# Mutating a minibinder against a DUF4065 domain-containing protein from Archaea

Target sequence: MGKNSQFHLNDEEKLVLYAIGAVDNSPLKSRIKIQKLMFLISNVFKDFQGLLHFEPHLFGPYSETLDNVLESLIRLGYVQTIGSNFRLTKSGLNAYSSLKPKPELARVIDDFKRFLNDLNDEEVLAFVYVSYPKYISESVKWDELKPRRKDFAISLFRRNKVSFSKAAEIAGLTPVEFDILLKNKNIRWRE

Starting binder sequence: MSEEKRLLLRADFRRELDRLQKIFDRVLSLWYDDDDDDDDNNEKNKKAKKKFAKIGRKVLKVVLDMSDDDVENMDFEDLFVILVRLIFGLDFRF

In silico complex, binder last:
Amino acid sequence: MGKNSQFHLNDEEKLVLYAIGAVDNSPLKSRIKIQKLMFLISNVFKDFQGLLHFEPHLFGPYSETLDNVLESLIRLGYVQTIGSNFRLTKSGLNAYSSLKPKPELARVIDDFKRFLNDLNDEEVLAFVYVSYPKYISESVKWDELKPRRKDFAISLFRRNKVSFSKAAEIAGLTPVEFDILLKNKNIRWRE
Amino acid sequence: MSEEKRLLLRADFRRELDRLQKIFDRVLSLWYDDDDDDDDNNEKNKKAKKKFAKIGRKVLKVVLDMSDDDVENMDFEDLFVILVRLIFGLDFRF
């Protein structure tokens, strides 16, 4: 890898490399998490939607371009796989350190990465399907997740991962109904 | 909060969300380069940031019941992140 390869990363390569290296190179623990992380980022910074082209798929929104970028970064020696975990190599960290994201991008990537890394894959999928229901149409997981919505909502809310309003949405309940559910479970909350 | 205030708040919030989406679409470059000066040379970004901050502070006061002091002392990066959390339904607390 020469100096010139760092200066020729395209926008999607920069984005994926930075996201994998973010939060002190903390590992991304599955390909599902990488796909959903980049999906969420693309819904904040919509220029990335044109680069990644997410579509409905078996495990939620999926970008073939993102998979190709990830495989290219692995082949080039920037990303390593240890079990199911993805993180940057030393070479990848050198490329990461030369990237100059604006604070808005860097902070959003950090936030979403921390959020997703605290969730298991089922929690991630439940959050994404409820928030983006058009991606349910091709899902092989939704029928299994749908009856567990109240459990996901309570767990995410108690762990301070989602707002009250989002937790109600995840549960498939109105805010009043979710408040009653929390009271029936002796869960107190304050906004 | 009365139901009347909630309806007005929901209408105001939806209008501010629509404005925020338009501002997000105007953030064209997310990476610094040698020719991109984030200071005085990028008038489009400065205008977009000012508009976003004005709308965002209103949203935080109305939707999250934040004090004027807390909102006015918030720098742009913190404002941006908390509003993204709000839009996505993430826990917005620091």
């Amino acid at each position: 890898m020469g100096k010139n390869s760092q200066f020729h990363l395209n926008d999607e390569e920069k984005l994926v490399l930075y996201a994998i290296g973010a939060v002190d190179n903390s590992p991304l623990k599955s390909r599902i998490k990488i796909q959903k992380l980049m999906f969420l980022i693309s819904n904040v910074f919509k220029d990335f939607q044109g680069l990644l082209h997410f579509e409905p798929h078996l495990f939620g929104p999926y970008s073939e371009t993102l998979d190709n970028v990830l495989e290219s970064l692995i082949r080039l020696g920037y990303v390593q796989t240890i079990g199911s975990n993805f993180r940057l190599t030393k070479s990848g960290l050198n490329a990461y350190s030369s990237l100059k994201p604006k604070p808005e991008l860097a902070r959003v990537i950090d936030d979403f990465k921390r959020f997703l890394n605290d969730l298991n894959d089922e929690e991630v999928l439940a959050f994404v399907y409820v928030s983006y229901p058009k991606y349910i149409s091709e899902s092989v997981k939704w029928d299994e997740l749908k009856p567990r919505r109240k459990d996901f909502a309570i767990s995410l809310f108690r762990r301070n991962k989602v707002s009250f309003s989002k937790a109600a949405e995840i549960a498939g309940l109105t805010p009043v109904e979710f408040d009653i559910l929390l009271k029936n479970k002796n869960i107190r909350w304050r906004e | 909060m009365s139901e009347e205030k909630r309806l007005l708040l929901r209408a105001d919030f939806r209008r501010e969300l629509d404005r925020l989406q338009k501002i997000f679409d105007r953030v064209l470059s997310l990476w610094y380069d040698d020719d991109d000066d984030d200071d005085d040379n990028n008038e489009k970004n400065k205008k977009a940031k000012k508009k976003f901050a004005k709308i965002g502070r209103k949203v935080l006061k109305v939707v999250l019941d934040m004090s004027d002091d807390d909102v006015e002392n918030m720098d742009f990066e913190d404002l941006f992140v908390i509003l993204v959390r709000l839009i996505f339904g993430l826990d917005f607390r620091f």

All structures and changes in binding described here were computed, and none was measured.

1. Asp25Ser+Asp78Glu left predicted affinity about the same, so the starting binder remained the parent. Asp25, in the binder's second helix, had only grazed the target's Lys46, and serine was similarly peripheral. In the fifth helix, Glu78 lost the salt bridge that aspartate had made to the target's Arg107. The binder's neighbouring Glu77 picked up that arginine, which may have compensated.

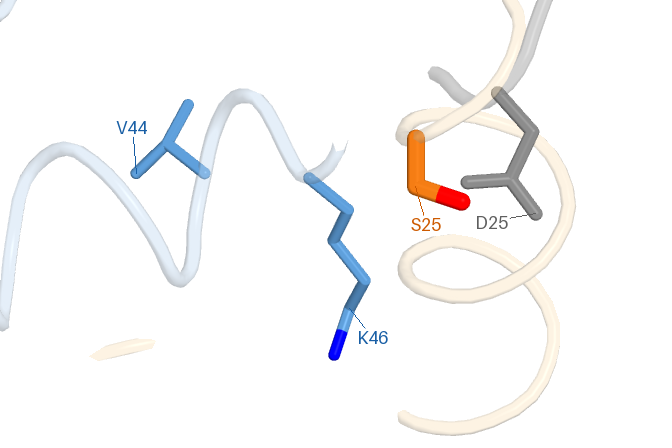
Asp25Ser near the target's Val44 and Lys46, with the old side chain in gray, the new one in orange and target residues in blue. Throughout, dashed lines are the polar contacts of just the one model drawn; a bond that most other predictions lack is treated as absent in the text.

2. With Leu30Met+Val81Ala, predicted affinity hardly moved and the parent stayed. Met30, in the loop after the second helix, lay against the target's Phe45, Phe48 and Leu105 as leucine had, and kept the backbone hydrogen bond to its Lys102. Ala81, in the fifth helix, still reached the target's Arg107. Both replacements were nonpolar and apparently did the same jobs as the originals.

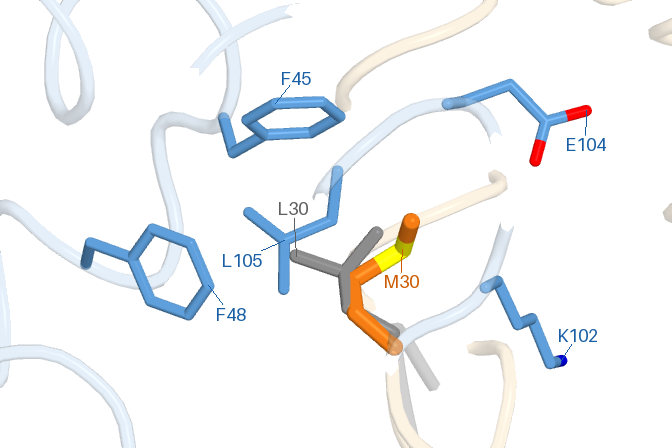
Leu30Met with the target's Phe45, Phe48, Lys102, Glu104 and Leu105.

3. Tyr32Gln+Glu77Ala made no appreciable difference to predicted affinity and was not kept. Loop residue Tyr32 had rested along the target's Lys100 to Pro103. Glutamine gave up Pro103 but preserved the backbone hydrogen bond to Lys100 and added a hydrogen bond to the backbone of Pro101. Ala77 still touched the target's Pro103 and also met its Arg107. In this pose, neither the ring nor the charge seemed essential.

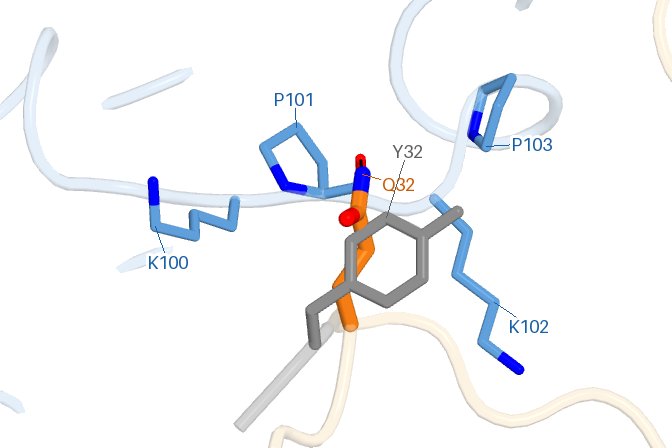
Tyr32Gln beside the target's Lys100, Pro101, Lys102 and Pro103.

4. Predicted affinity was higher for Leu28Val+Tyr32Trp, which became the parent. The binder shifted on the target. Leu28 had made no lasting contact, whereas Val28 sat against the target's Phe45, Lys102 and Glu104. Trp32 gave up tyrosine's backbone bond to the target's Lys100, settled against Lys14, Leu15, Leu99 and Pro101, and hydrogen-bonded to Asp11. The binder's Trp31 had previously occupied much of that patch and now lay toward the target's Asp47 and Phe48, while the binder's Leu30 lost its main contacts. A broad indole suits a surface of aliphatic side chains, but the gain may have come from either mutation or from the loop's rearrangement.

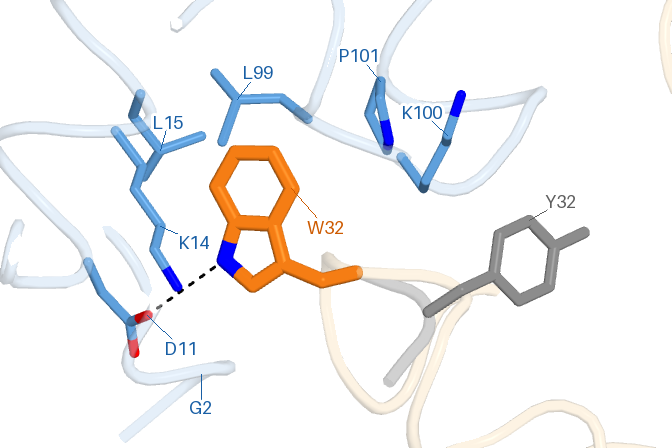
Tyr32Trp among the target's Asp11, Lys14, Leu15, Leu99, Lys100 and Pro101.

5. Asp25Ala+Val84Ile lowered predicted affinity and was discarded. In the shifted pose, Asp25 had contacted the target's Phe45 to Asp47, with hydrogen bonds to the backbone of Lys46 and Asp47. Alanine lost all of this, though it also removed a close approach of like charges with Asp47. Ile84, in the fifth helix, kept the target's Val44 and Phe112 but no longer touched Val108. Either the missing hydrogen bonds or a poorer fit of the larger side chain could have been responsible.

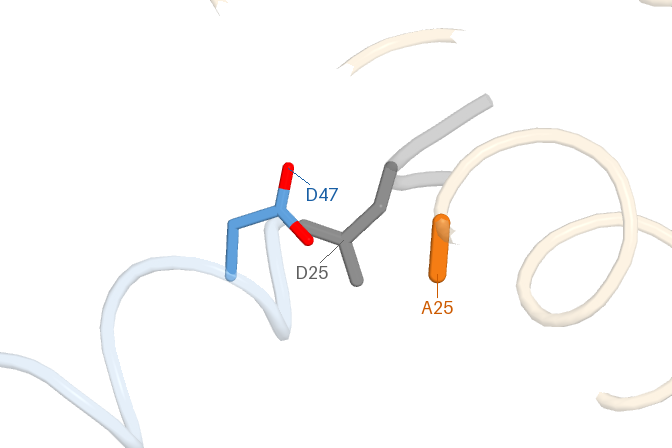
Asp25Ala near the target's Asp47, with the old binder laid onto the new pose.

6. Leu8Asn+Val81Tyr also gave lower predicted affinity, and the parent was retained. Position 8, in the first helix, had no persistent target contact with either side chain. Tyr81 kept valine's contact with the target's Arg107 and extended to its Asp111, while the binder's Trp32 lost its hydrogen bond to the target's Asp11. The ring may have fitted poorly between those charged residues, or asparagine, a weak helix former, may have unsettled the binder.

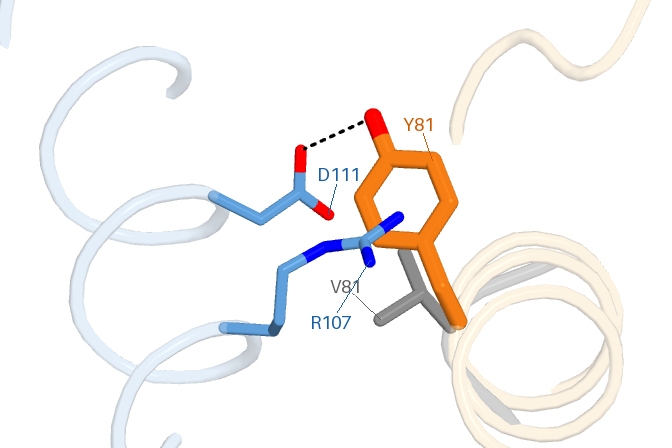
Val81Tyr beside the target's Arg107 and Asp111.

7. For Lys5Met+Phe88Asn, predicted affinity was lower, so neither mutation went forward. Position 5 stayed clear of the target. Phe88, at the end of the fifth helix, had lain against the target's Asn43, Val44 and Phe112, and asparagine retained only Val44. The pose moved, and the binder's Asp25 lost contacts too. A small polar amide is a poor substitute for a ring on this largely hydrophobic surface, making Phe88Asn the likelier cause.

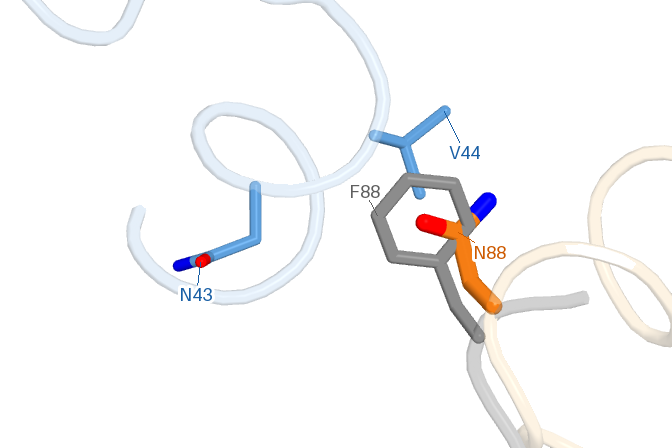
Phe88Asn with the target's Asn43 and Val44, the old binder laid onto the new pose.

8. Leu8Val+Leu90Met was about level with the parent in predicted affinity and did not replace it. Val8 again made no steady contact. In the binder's C-terminal loop, Met90 met the target's Phe112 and Phe115 just as leucine had, suggesting that these rings accepted either flexible hydrophobic side chain. The binder's Arg93 lost its hydrogen bond to the target's Asn160 at no evident cost.

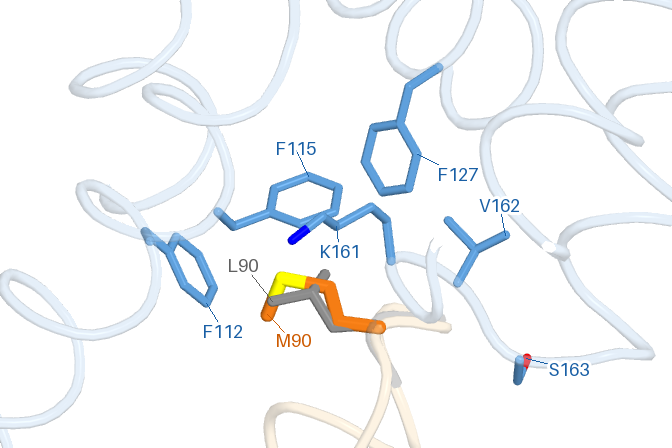
Leu90Met near the target's Phe112, Phe115, Phe127 and Lys161 to Ser163.

9. Predicted affinity was essentially unchanged by Trp31Tyr+Asp91Gln, and the parent stood. Tyr31 gave up tryptophan's contacts with the target's Asp11, Leu15 and Leu51, but kept Asp47, Phe48 and Leu105, gained Phe45 and added a hydrogen bond to Asp47. Its backbone bond to the target's Lys102 survived. Gln91, in the C-terminal loop, likewise preserved a backbone bond to the target's Lys161, an interaction that needs no particular side chain.

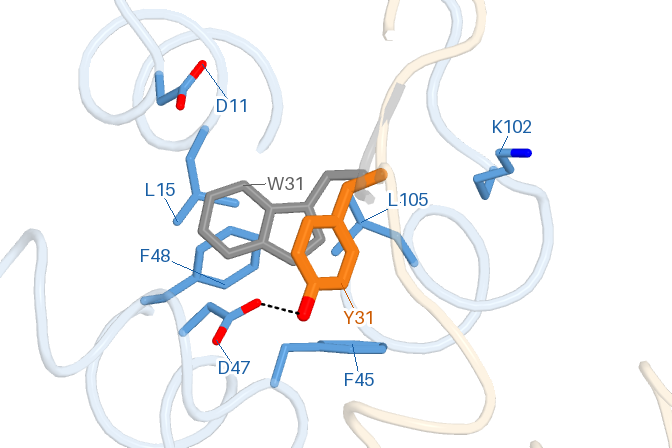
Trp31Tyr with the target's Asp11, Leu15, Phe45, Asp47, Phe48, Lys102 and Leu105.

10. Trp32Tyr+Lys49His+Phe88Asp+Asp91Trp made predicted affinity much lower and was rejected. The complex could not be modelled reliably, so the new contacts were unknown. In the parent, Trp32 had covered the target's Leu15 and Leu99, Lys49 in the third helix had paired with its Glu104, Phe88 had met its Val44 and Phe112, and Asp91 had lain along its Lys161. A carboxylate in place of Phe88 was a plausible liability, but the individual effects could not be separated.

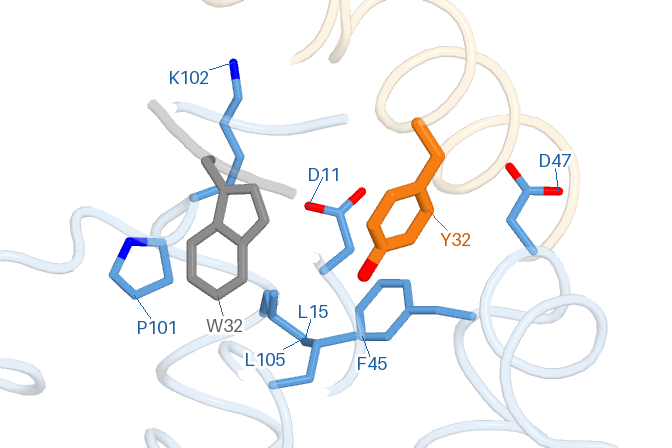
Trp32Tyr near the target's Asp11, Leu15, Pro101 and Leu105, with the variant laid onto the earlier design's pose.

11. Leu30Thr+Trp31Tyr+Asp78Glu+Phe92Tyr raised predicted affinity, and this variant became the parent. Thr30, like leucine, only brushed the target's Lys102. Tyr31 traded tryptophan's wider footprint for packing on the target's Phe45, Asp47 and Phe48 with a hydrogen bond to Asp47, while the binder's Trp32 gained the target's Leu105. Glu78 kept the salt bridge to the target's Arg107, and Tyr92, near the C-terminus, lost phenylalanine's contact with its Ser163. Tyrosine's ring and hydroxyl suit a site that mixes aromatic residues with an acid. However, Trp31Tyr and Asp78Glu had each appeared in neutral variants, and the contacts did not single out a cause.

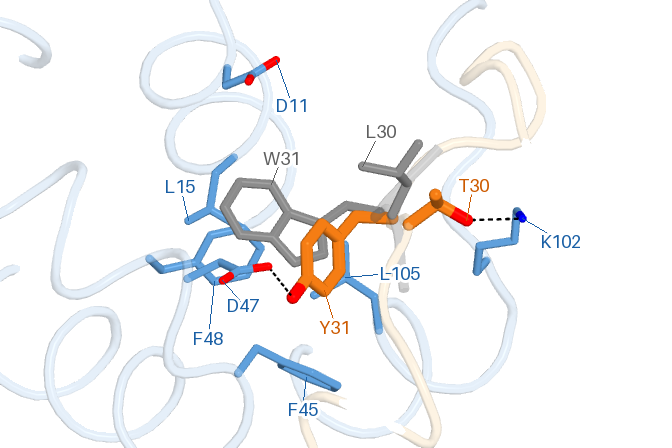
Trp31Tyr and Leu30Thr with the target's Asp11, Leu15, Phe45, Asp47, Phe48, Lys102 and Leu105.

12. Glu3Gln+Asp33Glu had little effect on predicted affinity and was not adopted. Gln3, in the first helix, touched the target's Trp189, where glutamate had made no regular contact. Loop residue Glu33 kept aspartate's packing and backbone hydrogen bond with the target's Lys100 and also reached Lys102. With charge and backbone pairing conserved, the extra reach apparently added little.

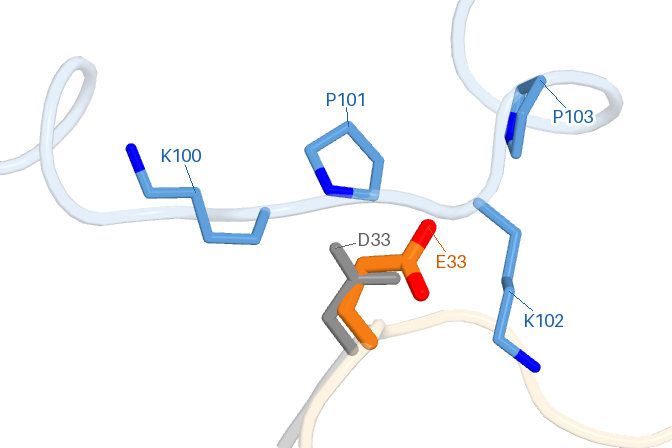
Asp33Glu alongside the target's Lys100 to Pro103.

13. Predicted affinity fell with Glu3Gln+Gly56Ala, leaving the parent in place. Neither position held a contact with the target before or after, although the salt bridge between the binder's Glu78 and the target's Arg107 disappeared. Since Gln3 had been tolerated in the previous variant, an indirect effect of Ala56 in the third helix was possible. The contacts at the mutated sites offered no explanation.

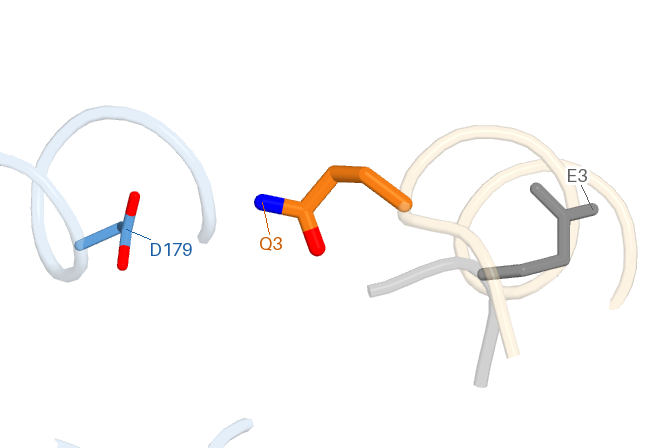
Glu3Gln with the target's Asp179.

14. Met1Lys+Val28Tyr+Trp32Val+Leu90Phe had much lower predicted affinity and was dropped. Position 1 stayed off the interface, and Phe90 met the same target phenylalanines as leucine, at 112, 115 and 127. The larger changes were in the loop after the second helix. Tyr28 kept the target's Glu104 but lost Phe45, and Val32 touched only its Asp11, abandoning the whole patch that tryptophan had covered. The binder's Tyr31 also lost its hydrogen bonds to the target's Asp47 and Lys102. Added bulk at 28, lost bulk at 32, or both probably dislodged the loop.

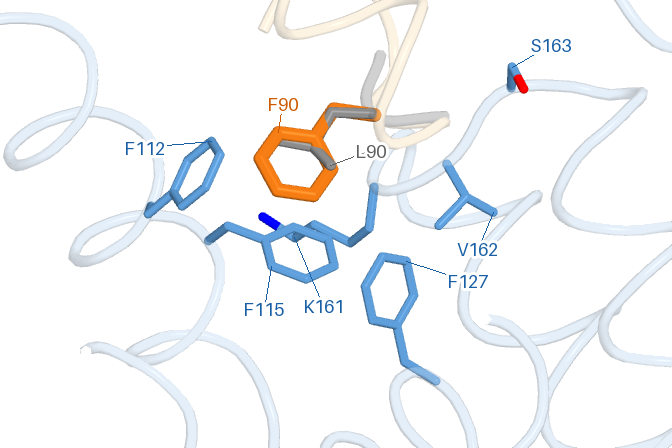
Leu90Phe near the target's Phe112, Phe115, Phe127 and Lys161 to Ser163.

15. A large drop in predicted affinity followed Asp25Asn+Ser29Asn+Tyr31Glu+Phe88Met, and the parent was kept. Asn25 gained contact with the target's Lys46, while position 29 remained marginal. Glu31 lost tyrosine's packing and hydrogen bonds and merely skimmed the target's Lys102. An acid would be poorly suited to a site formed by the target's Phe45, Phe48 and negatively charged Asp47, so this was the leading suspect. Met88 still met the target's Val44 and Phe112, exchanging Asn43 for Leu40, and its share of the loss was unclear.

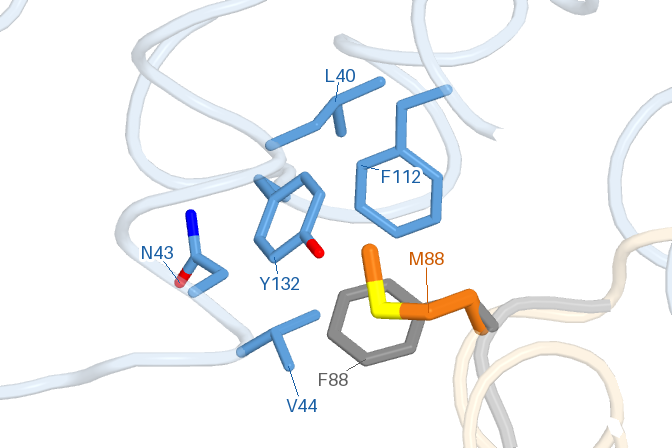
Phe88Met among the target's Leu40, Asn43, Val44, Phe112 and Tyr132.

16. Phe24Glu+Thr30Asn+Phe76Leu+Arg85Asp came out lower in predicted affinity and was not carried forward. Glu24, in the second helix, put a charge against the target's Val44 where a ring had been. Positions 30 and 76 had scarcely engaged the target and gained nothing. In the fifth helix, Arg85 had formed a salt bridge with the target's Asp111 despite lying near its Arg107, and aspartate replaced that pairing with like charges. The binder's Asp91 also lost its backbone bond to the target's Lys161. Either new acid could have contributed to the decline.

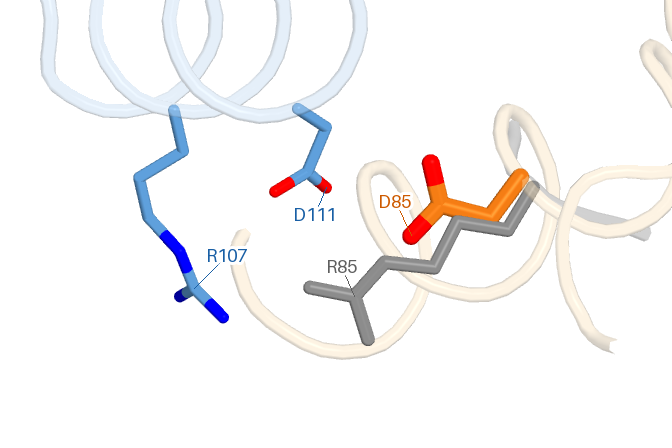
Arg85Asp beside the target's Arg107 and Asp111.

The best design overall was variant 11, which carried Leu28Val+Leu30Thr+Trp31Tyr+Tyr32Trp+Asp78Glu+Phe92Tyr. Its predicted affinity was much higher than that of the starting binder, and its interface was modelled with confidence.

Final binder sequence: MSEEKRLLLRADFRRELDRLQKIFDRVVSTYWDDDDDDDDNNEKNKKAKKKFAKIGRKVLKVVLDMSDDDVENMDFEELFVILVRLIFGLDYRF

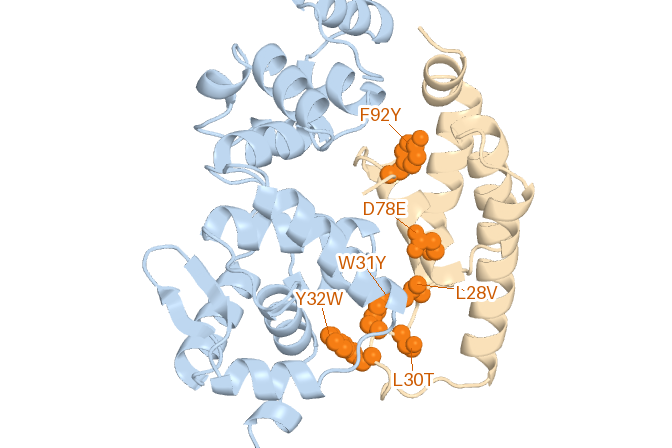
The whole final complex, with the target in pale blue, the binder in pale orange and the side chains that differ from the start as orange spheres.

Although mutations were always tested in combination, the predictions favored a binder that gripped this target in two main regions. In the loop after the second helix, they favored a compact hydrophobic residue at 28 against the target's Phe45, tyrosine or tryptophan at 31 beside its Asp47 and Phe48, and tryptophan at 32 over its Leu15, Leu99, Pro101 and Leu105. Backbone hydrogen bonds from binder positions 31 and 33 tied this loop to the target's Lys102 and Lys100.

In the fifth helix and the loop beyond it, the favored designs laid Phe80, Val84 and Phe88 across the target's Val44, Val108 and Phe112, with leucine or methionine at 90 against its Phe112 and Phe115. Backbone bonds from binder positions 89 and 91 reached the target's Ser163 and Lys161. Along the edge, acids at binder positions 77 and 78 complemented the target's Arg107, and arginine at 85 complemented its Asp111. The predictions argued against replacing Phe88, especially with a small polar residue, and against shrinking Trp32 in the final pose. They also disfavored variants with tyrosine at 28 or 81, or with acids at 24, 31 or 85, where a negative charge would face a hydrophobic surface or another carboxylate.